Mutating an antibody Fv against Rhizobium OsmY

The target was osmotically-inducible protein OsmY from an unclassified Rhizobium, or possibly one domain of it. All structures and outcomes here were computed predictions, untested by experiment.

Target sequence: MPVRERHLQLVHSRPANAADLESEVSASLHRAGDIDATYIFVSAHEGDVTLAGWVPLYTQIERAADVAWGVGGVRHVLNELSCSL

Starting antibody Fv: VH: EVQLQESGPSLVKPSQTLSLTCSVTGDSVSYRSWSWIRKFPGNKLEYMGYIIGRRFPFYHPSLKSRISITRDTSKNQYYLQLNSVTTEDTATYYCARSFMDYWGQGTSVTVSS VL: DIVLTQSPATLSVTPGDSVSLSCRASQSIFNLLHWYQQKSHESPRLLIKYANKLLSGIPSRFSGSGSGTDFTLSINSVETEDFGMYFCQQTFTQPRTFGGGTKLEIK

Co-folded model of the target and the binder:
Amino acid sequence: MPVRERHLQLVHSRPANAADLESEVSASLHRAGDIDATYIFVSAHEGDVTLAGWVPLYTQIERAADVAWGVGGVRHVLNELSCSL
Amino acid sequence: EVQLQESGPSLVKPSQTLSLTCSVTGDSVSYRSWSWIRKFPGNKLEYMGYIIGRRFPFYHPSLKSRISITRDTSKNQYYLQLNSVTTEDTATYYCARSFMDYWGQGTSVTVSS
Amino acid sequence: DIVLTQSPATLSVTPGDSVSLSCRASQSIFNLLHWYQQKSHESPRLLIKYANKLLSGIPSRFSGSGSGTDFTLSINSVETEDFGMYFCQQTFTQPRTFGGGTKLEIK
């Protein structure tokens, strides 16, 4: 990577960053019609995504991971969701 | 290589606050999920709570009124604070990256007069 | 809270024996059951996730089975390094809970 002026180095192309990926995964979960994403918390770093919190139905635990895996830039999903009645 | 190490006092008096530090190398406490677990005399394990990324912590309901899990990203550390301890809080305390793959060595804490 | 009951509390065996450790949940937890090993003076070590998914680096003599409420950790031909405590843990509902453990000891 070439050395640049300080302000130019703040704007360089990279694969999807953690903040963008967190937002994309969260948005995809909220758009899924079969998941209640109200209490799903997403953390992302360099393609590694962690899902934590809870969903009202068991079927949504695995479904949420499937949605996350389908988002561009996701390379690994750690599913820590639990079910809350 | 991810490594976690607990530090803090080994003896705390009843009614005081237990404060423990988990120092993390090889990963960032700003990401993933970070937990505290304790093991009582008699080999009973209790999952105390966790934090995820930059989000609010989750706590075991029985501890909710007196537990706090926080972090300092500049030091790459996260912390356990347990208020109003009693002898029933005597345990070995572990920090862990999620429950999945990396644990600290554990630190023994005795609550005694 | 979901209670996990492990049995037996202690299992005494000779190296080379094959053994099964039981974990029973107070309600269905589907496959969200995980197994840990803890040897004396060591931290817990995750062996199996989701009832039957062996972690990388864990010897193939370990296996897990079950779903719903009844789960089994099997060790085929126990080796001397396998003696210690074994815990199951559920992550289906909060709070996450552990079983009381099974001590695997030399006969």
């Amino acid at each position: 990577m070439p050395v640049r002026e300080r302000h130019l180095q703040l704007v360089h192309s990279r694969p999807a960053n953690a903040a963008d990926l967190e937002s994309e995964v969260s948005a995809s979960l909220h758009r899924a019609g079969d998941i209640d994403a109200t209490y799903i918390f997403v953390s992302a770093h360099e393609g590694d995504v962690t899902l934590a919190g809870w969903v009202p139905l068991y079927t949504q635990i695995e479904r949420a991971a499937d949605v996350a895996w389908g988002v561009g830039g996701v390379r690994h999903v750690l599913n820590e969701l639990s079910c809350s009645l | 290589e991810v490594q976690l190490q607990e530090s803090g006092p080994s003896l705390v008096k009843p009614s005081q606050t237990l404060s423990l530090t988990c120092s993390v190398t090889g990963d960032s406490v700003s990401y993933r999920s970070w937990s505290w677990i304790r093991k009582f005399p008699g080999n009973k394990l209790e999952y105390m709570g966790y934090i995820i990324g930059r989000r609010f912590p989750f706590y075991h309901p029985s501890l909710k009124s007196r537990i706090s899990i926080t972090r300092d990203t500049s030091k790459n550390q996260y912390y356990l604070q347990l208020n109003s301890v009693t002898t029933e809080d005597t345990a070995t305390y572990y920090c862990a990256r999620s429950f999945m793959d990396y644990w600290g060595q554990g630190t023994s804490v005795t609550v005694s007069s | 809270d979901i209670v996990l009951t492990q049995s037996p509390a202690t299992l005494s065996v000779t190296p080379g024996d094959s053994v099964s450790l039981s974990c029973r949940a107070s309600q269905s937890i589907f496959n969200l059951l995980h197994w840990y090993q803890q040897k004396s003076h060591e931290s817990p070590r995750l062996l199996i996730k989701y009832a039957n998914k062996l972690l990388s680096g864990i010897p193939s003599r370990f296996s897990g089975s079950g779903s719903g409420t009844d789960f089994t950790l099997s060790i085929n031909s126990v080796e001397t390094e396998d003696f210690g405590m074994y815990f199951c843990q559920q992550t289906f509902t909060q709070p996450r809970t552990f079983g009381g453990g099974t001590k695997l000891e030399i006969k």

Residues are numbered sequentially along each chain. The starting design laid its first two heavy-chain loops across the target's strands. Heavy-chain Tyr31 rested on target His45, Arg32 reached target Ser43 and Asp48, and Ser33 hydrogen-bonded to target Glu80. Heavy-chain Tyr50, Ile52, Arg55 and Phe58 together covered target Phe41, Ser43, Thr50, Ala52 and Trp54.

Light-chain Phe30, Leu32 and Phe92 gathered around Tyr58, on a target helix, while light-chain Tyr50, Arg96 and Phe92 hydrogen-bonded to the target backbone at Asn79, Glu80 and Cys83, respectively. Each candidate added one mutation to the reference, meaning the best design so far, and was compared with it.

Candidate 1. Heavy-chain Ser33→Arg, in CDR-H1, replaced the small residue that hydrogen-bonded to target Glu80. Predicted binding by this variant trailed far behind that of the reference. The complex could not be modelled with confidence, leaving no new contacts to examine. Although arginine can pair with glutamate, its long side chain may have found no room here.

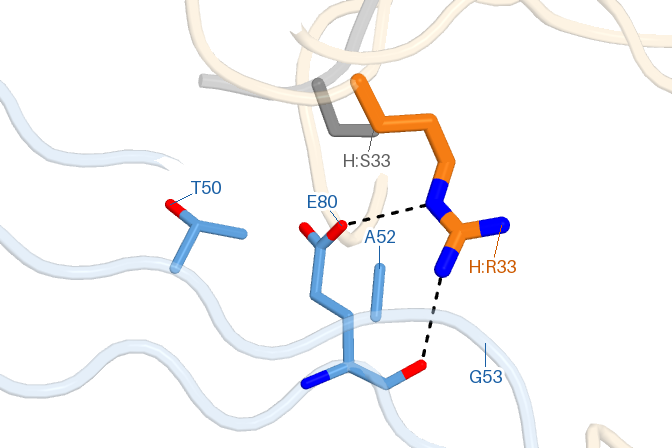
Heavy-chain Ser33→Arg, with the old side chain in gray, the new one in orange, and target Thr50, Ala52, Gly53 and Glu80 in blue. Each close-up shows one of several predicted models, with close polar atoms joined by dashes; a bond that most other predictions lack is treated as absent in the text.

Candidate 2. Heavy-chain Tyr50→Phe removed the hydroxyl from a CDR-H2 ring that lay against target Ala52. The prediction flagged a possible affinity gain, and this candidate became the reference. Phenylalanine kept the same contact, so the contacts alone did not explain the gain. Perhaps a wholly nonpolar ring suited the alanine's surroundings better, since burying a hydroxyl without a partner costs energy.

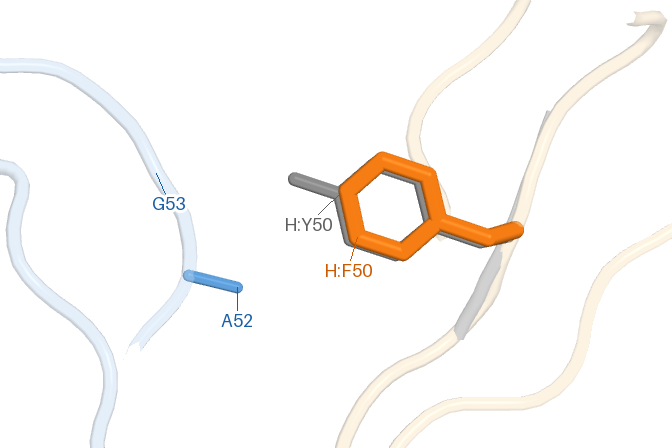
Heavy-chain Tyr50→Phe beside target Ala52 and Gly53.

Candidate 3. Heavy-chain Phe99→Thr changed a CDR-H3 residue that leaned on target Leu78 and Glu80 and made a backbone hydrogen bond to the latter. The variant was dropped, as it was predicted to bind worse. Threonine only grazed those two residues, and the hydrogen bond was gone. Because threonine branches close to the main chain, it may have shifted the loop out of bonding position.

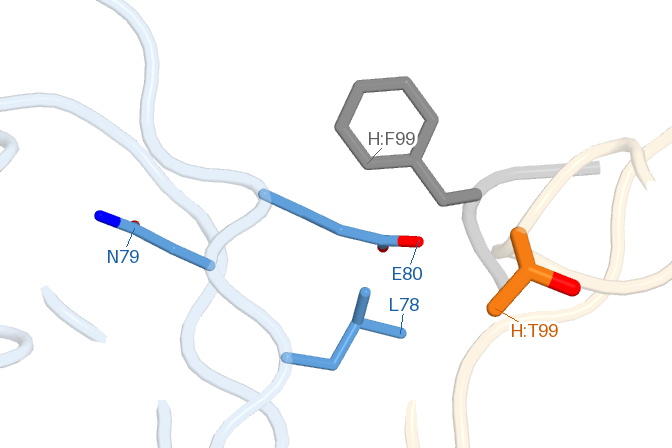
Heavy-chain Phe99→Thr with target Leu78, Asn79 and Glu80.

Candidate 4. Heavy-chain Arg32→Lys exchanged one positive side chain for another in CDR-H1, where arginine made a salt bridge with target Asp48 and a backbone hydrogen bond to target Ser43. Computed binding fell short of the reference's. Lysine preserved the backbone bond but lost the salt bridge. Charge alone seemed insufficient, and arginine's longer reach and broad guanidinium group were probably needed to meet the aspartate.

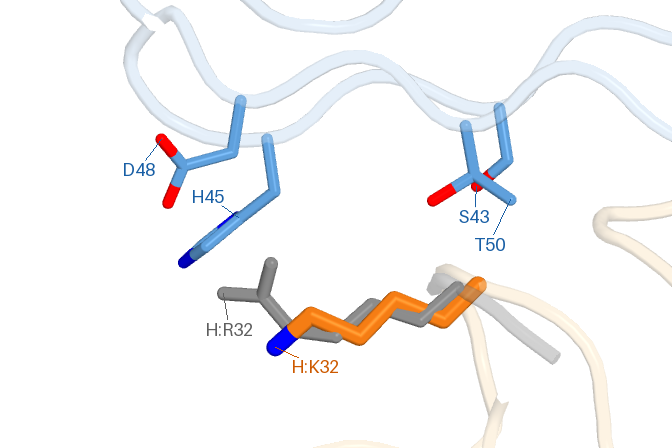
Heavy-chain Arg32→Lys with target Ser43, His45, Asp48 and Thr50.

Candidate 5. Heavy-chain Phe50→Leu swapped the ring resting on target Ala52 for a smaller aliphatic group. The mutation was flagged for a possible loss of predicted affinity, and phenylalanine stayed. Leucine made no consistent contact with the target. An alanine protrudes very little from its strand, so the binder probably needed the length and flat face of a ring to reach it.

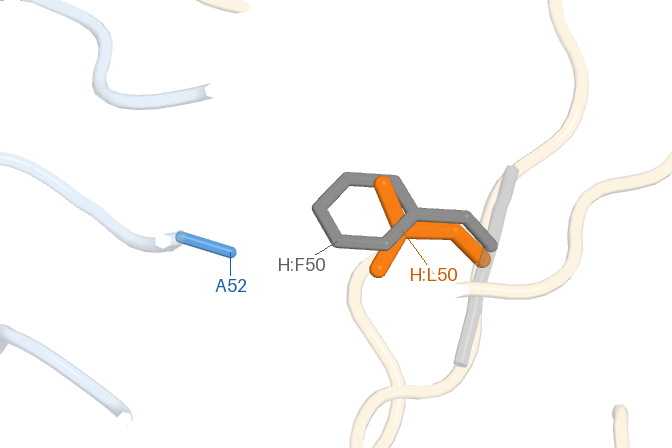
Heavy-chain Phe50→Leu shown with target Ala52.

Candidate 6. Light-chain Phe30→Trp enlarged a CDR-L1 ring that sat against target Tyr58. This variant was set aside, with weaker binding expected. Tryptophan still touched the tyrosine and gained no other partner. The contacts offered no clear cause, though the bulkier indole may have fitted less comfortably beside the helix.

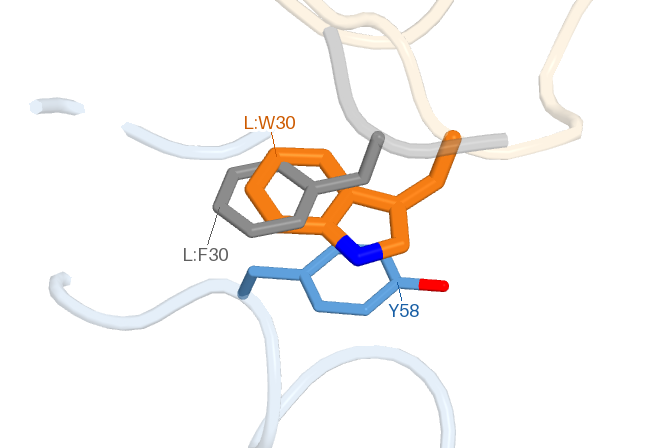
Light-chain Phe30→Trp beside target Tyr58.

Candidate 7. Light-chain Thr91→Leu put a larger, nonpolar side chain on a CDR-L3 residue that made a backbone hydrogen bond to target Ser82. Modelled binding lagged far behind that of the reference. No reliable arrangement of the complex emerged, so the cause remained uncertain. Threonine's compact size or its hydroxyl may have helped to hold this loop in shape.

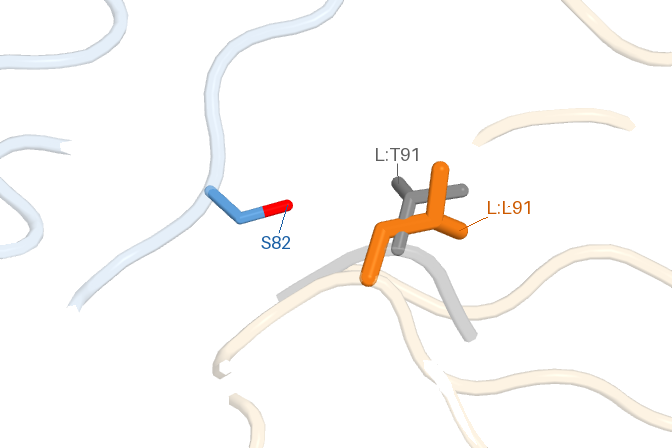
Light-chain Thr91→Leu with target Ser82.

Candidate 8. Heavy-chain Ser98→Ile added hydrophobic bulk in CDR-H3, where serine only brushed target Leu78 and Glu80. The prediction flagged a possible large affinity loss, and the reference stood. The Fv could not be confidently placed on the target. Light contact need not mean spare room, and isoleucine may have crowded the loop or its neighbours.

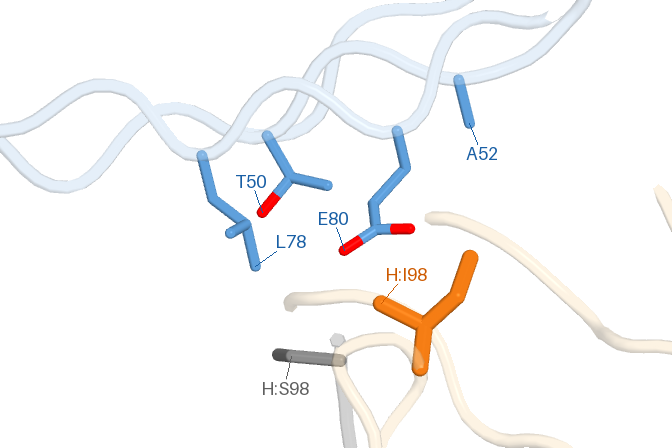
Heavy-chain Ser98→Ile with target Thr50, Ala52, Leu78 and Glu80.

Candidate 9. Light-chain Gln94→Leu replaced a polar CDR-L3 residue that hydrogen-bonded to target Ser82. The variant was a keeper, predicted to bind better, and became the reference. Leucine settled against target Trp54 and Ser82, while heavy-chain Phe58 lost its contacts with target Phe41 and Trp54. Nonpolar packing by leucine on the indole apparently outweighed both those losses and the missing hydrogen bond.

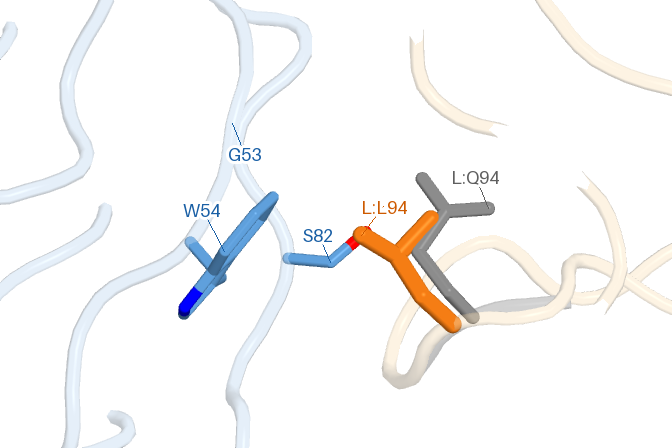
Light-chain Gln94→Leu with target Gly53, Trp54 and Ser82.

Candidate 10. Light-chain Thr91→Ile returned to the residue with a backbone hydrogen bond to target Ser82, keeping threonine's branching but trading its hydroxyl for an ethyl group. Predicted binding fell far below that of the reference. The backbone bond survived, and heavy-chain Phe99 even gained a contact with target Asn79, so the contacts did not account for the loss. Together with the leucine result, this suggested a need for a small or polar side chain.

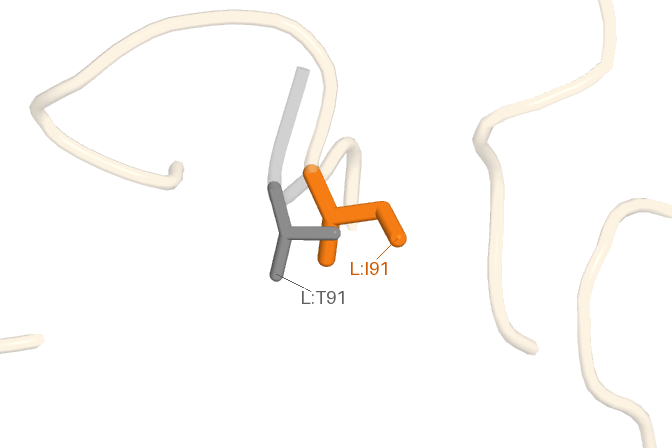
Light-chain Thr91→Ile, drawn without target residues.

Candidate 11. Light-chain Phe92→Tyr added a hydroxyl to a CDR-L3 residue that touched target Tyr58, Cys83 and Leu85 and shared a main-chain hydrogen bond with the cysteine. The prediction marked it as possibly neutral for affinity, so phenylalanine was retained. Tyrosine kept everything except the contact with target Leu85. The ring and backbone, common to both residues, probably did most of the work.

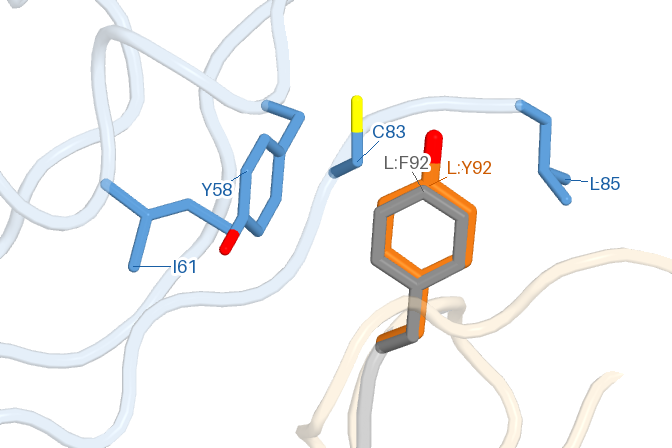
Light-chain Phe92→Tyr with target Tyr58, Ile61, Cys83 and Leu85.

Candidate 12. Heavy-chain Phe50→Ile put a beta-branched side chain in place of the ring on target Ala52. The variant was discarded, with far weaker binding predicted. Isoleucine missed the alanine and only skimmed target Glu80, and heavy-chain Ile52 lost touch with target Ser43 and Thr50. A new salt bridge from heavy-chain Arg54 to target Glu22 did not compensate. Isoleucine seemed to have disturbed how CDR-H2 sat on the strands.

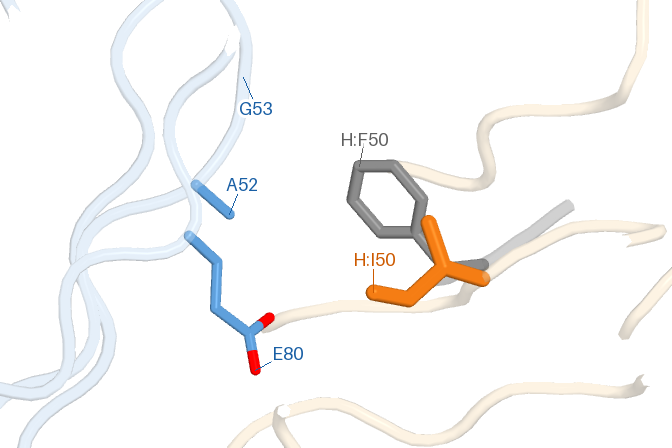
Heavy-chain Phe50→Ile with target Ala52, Gly53 and Glu80.

Candidate 13. Heavy-chain Phe99→Gly removed the side chain from a residue that rested on target Leu78 and made a backbone hydrogen bond to target Glu80. Predicted binding surpassed that of the reference, which this candidate replaced. Glycine gave up the packing but, unlike threonine, kept the hydrogen bond. Heavy-chain Phe58 regained target Trp54 and light-chain Leu32 regained target Tyr58, so removing the ring may have let the Fv settle better. Heavy-chain Ser33 lost its bond to target Glu80, suggesting that this bond was dispensable.

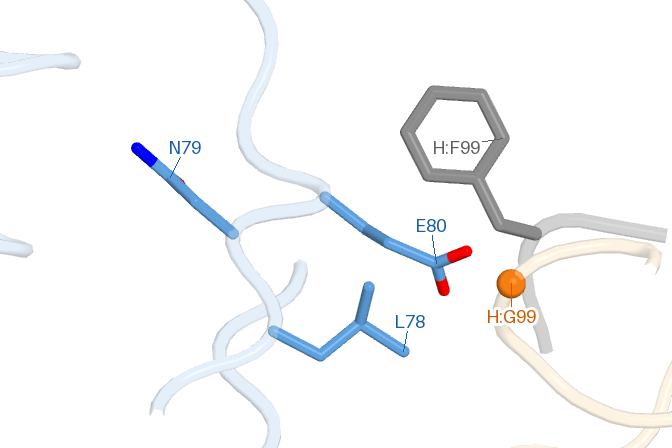
Heavy-chain Phe99→Gly with target Leu78, Asn79 and Glu80.

Candidate 14. Light-chain Thr93→Val exchanged a hydroxyl for a methyl on a CDR-L3 residue lying against target Leu85. The prediction pointed to little or no change in affinity, and the mutation was not carried forward. Valine made the same contact. The two side chains have nearly the same shape, which probably mattered more here than polarity.

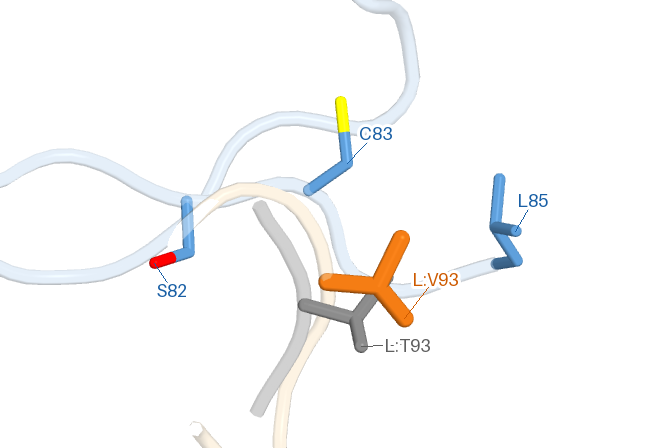
Light-chain Thr93→Val with target Ser82, Cys83 and Leu85.

Candidate 15. Heavy-chain Ile52→Pro altered the CDR-H2 residue that spanned target Phe41, Val42, Ser43, Thr50 and Ala52. The variant was rejected, as it was expected to bind far worse. The modelling yielded no trustworthy complex. Proline restricts the backbone and lacks an amide hydrogen, so it may have distorted the loop as well as removing a broad patch of packing.

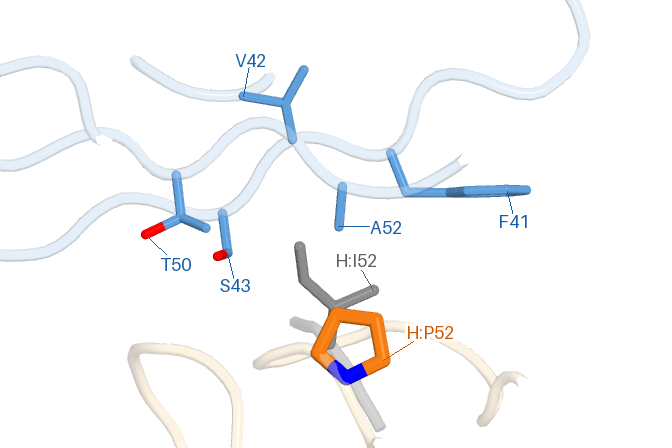
Heavy-chain Ile52→Pro with target Phe41, Val42, Ser43, Thr50 and Ala52.

The best design overall was candidate 13, which combined heavy-chain Tyr50→Phe, light-chain Gln94→Leu and heavy-chain Phe99→Gly. It was predicted to bind far better than the starting design, and its interface was modelled with confidence.

Final sequence: VH: EVQLQESGPSLVKPSQTLSLTCSVTGDSVSYRSWSWIRKFPGNKLEYMGFIIGRRFPFYHPSLKSRISITRDTSKNQYYLQLNSVTTEDTATYYCARSGMDYWGQGTSVTVSS VL: DIVLTQSPATLSVTPGDSVSLSCRASQSIFNLLHWYQQKSHESPRLLIKYANKLLSGIPSRFSGSGSGTDFTLSINSVETEDFGMYFCQQTFTLPRTFGGGTKLEIK

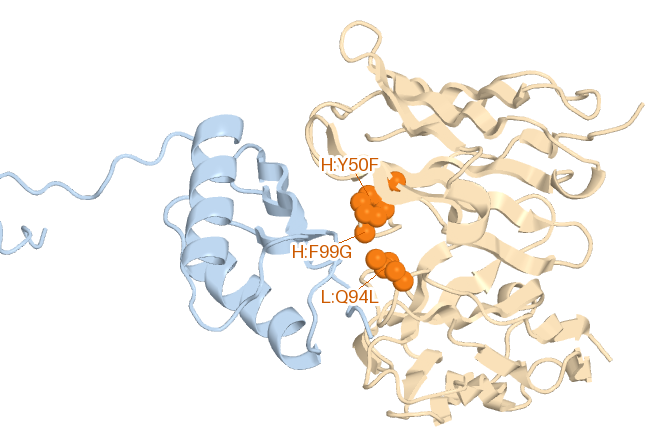
The whole final complex, with the target in pale blue, the binder in pale orange and the side chains that differ from the start as orange spheres.

On the target's strands, the predictions favored a ring at heavy-chain position 50, preferably phenylalanine, against target Ala52, with heavy-chain Ile52 covering the surface nearby. They preferred arginine at heavy-chain position 32, where it reached target Asp48. At heavy-chain position 99, glycine did best, and the backbone bond to target Glu80 appeared to matter more than side-chain packing.

On the light chain, the predictions favored Leu94 against target Trp54 and Ser82, Phe30 against target Tyr58, and threonine at position 91. Light-chain position 92 accepted phenylalanine or tyrosine, each backbone-bonded to target Cys83, and position 93 accepted threonine or valine beside target Leu85.

The predictions argued most strongly against arginine at heavy-chain 33, isoleucine at heavy-chain 50 or 98, proline at heavy-chain 52, and leucine or isoleucine at light-chain 91. They also disfavored heavy-chain Lys32, Leu50 and Thr99 and light-chain Trp30. Overall, they favored well-fitted nonpolar side chains on target Ala52 and Trp54, intact backbone hydrogen bonds along target Glu80 to Cys83, and no added bulk on the small loop residues facing that stretch.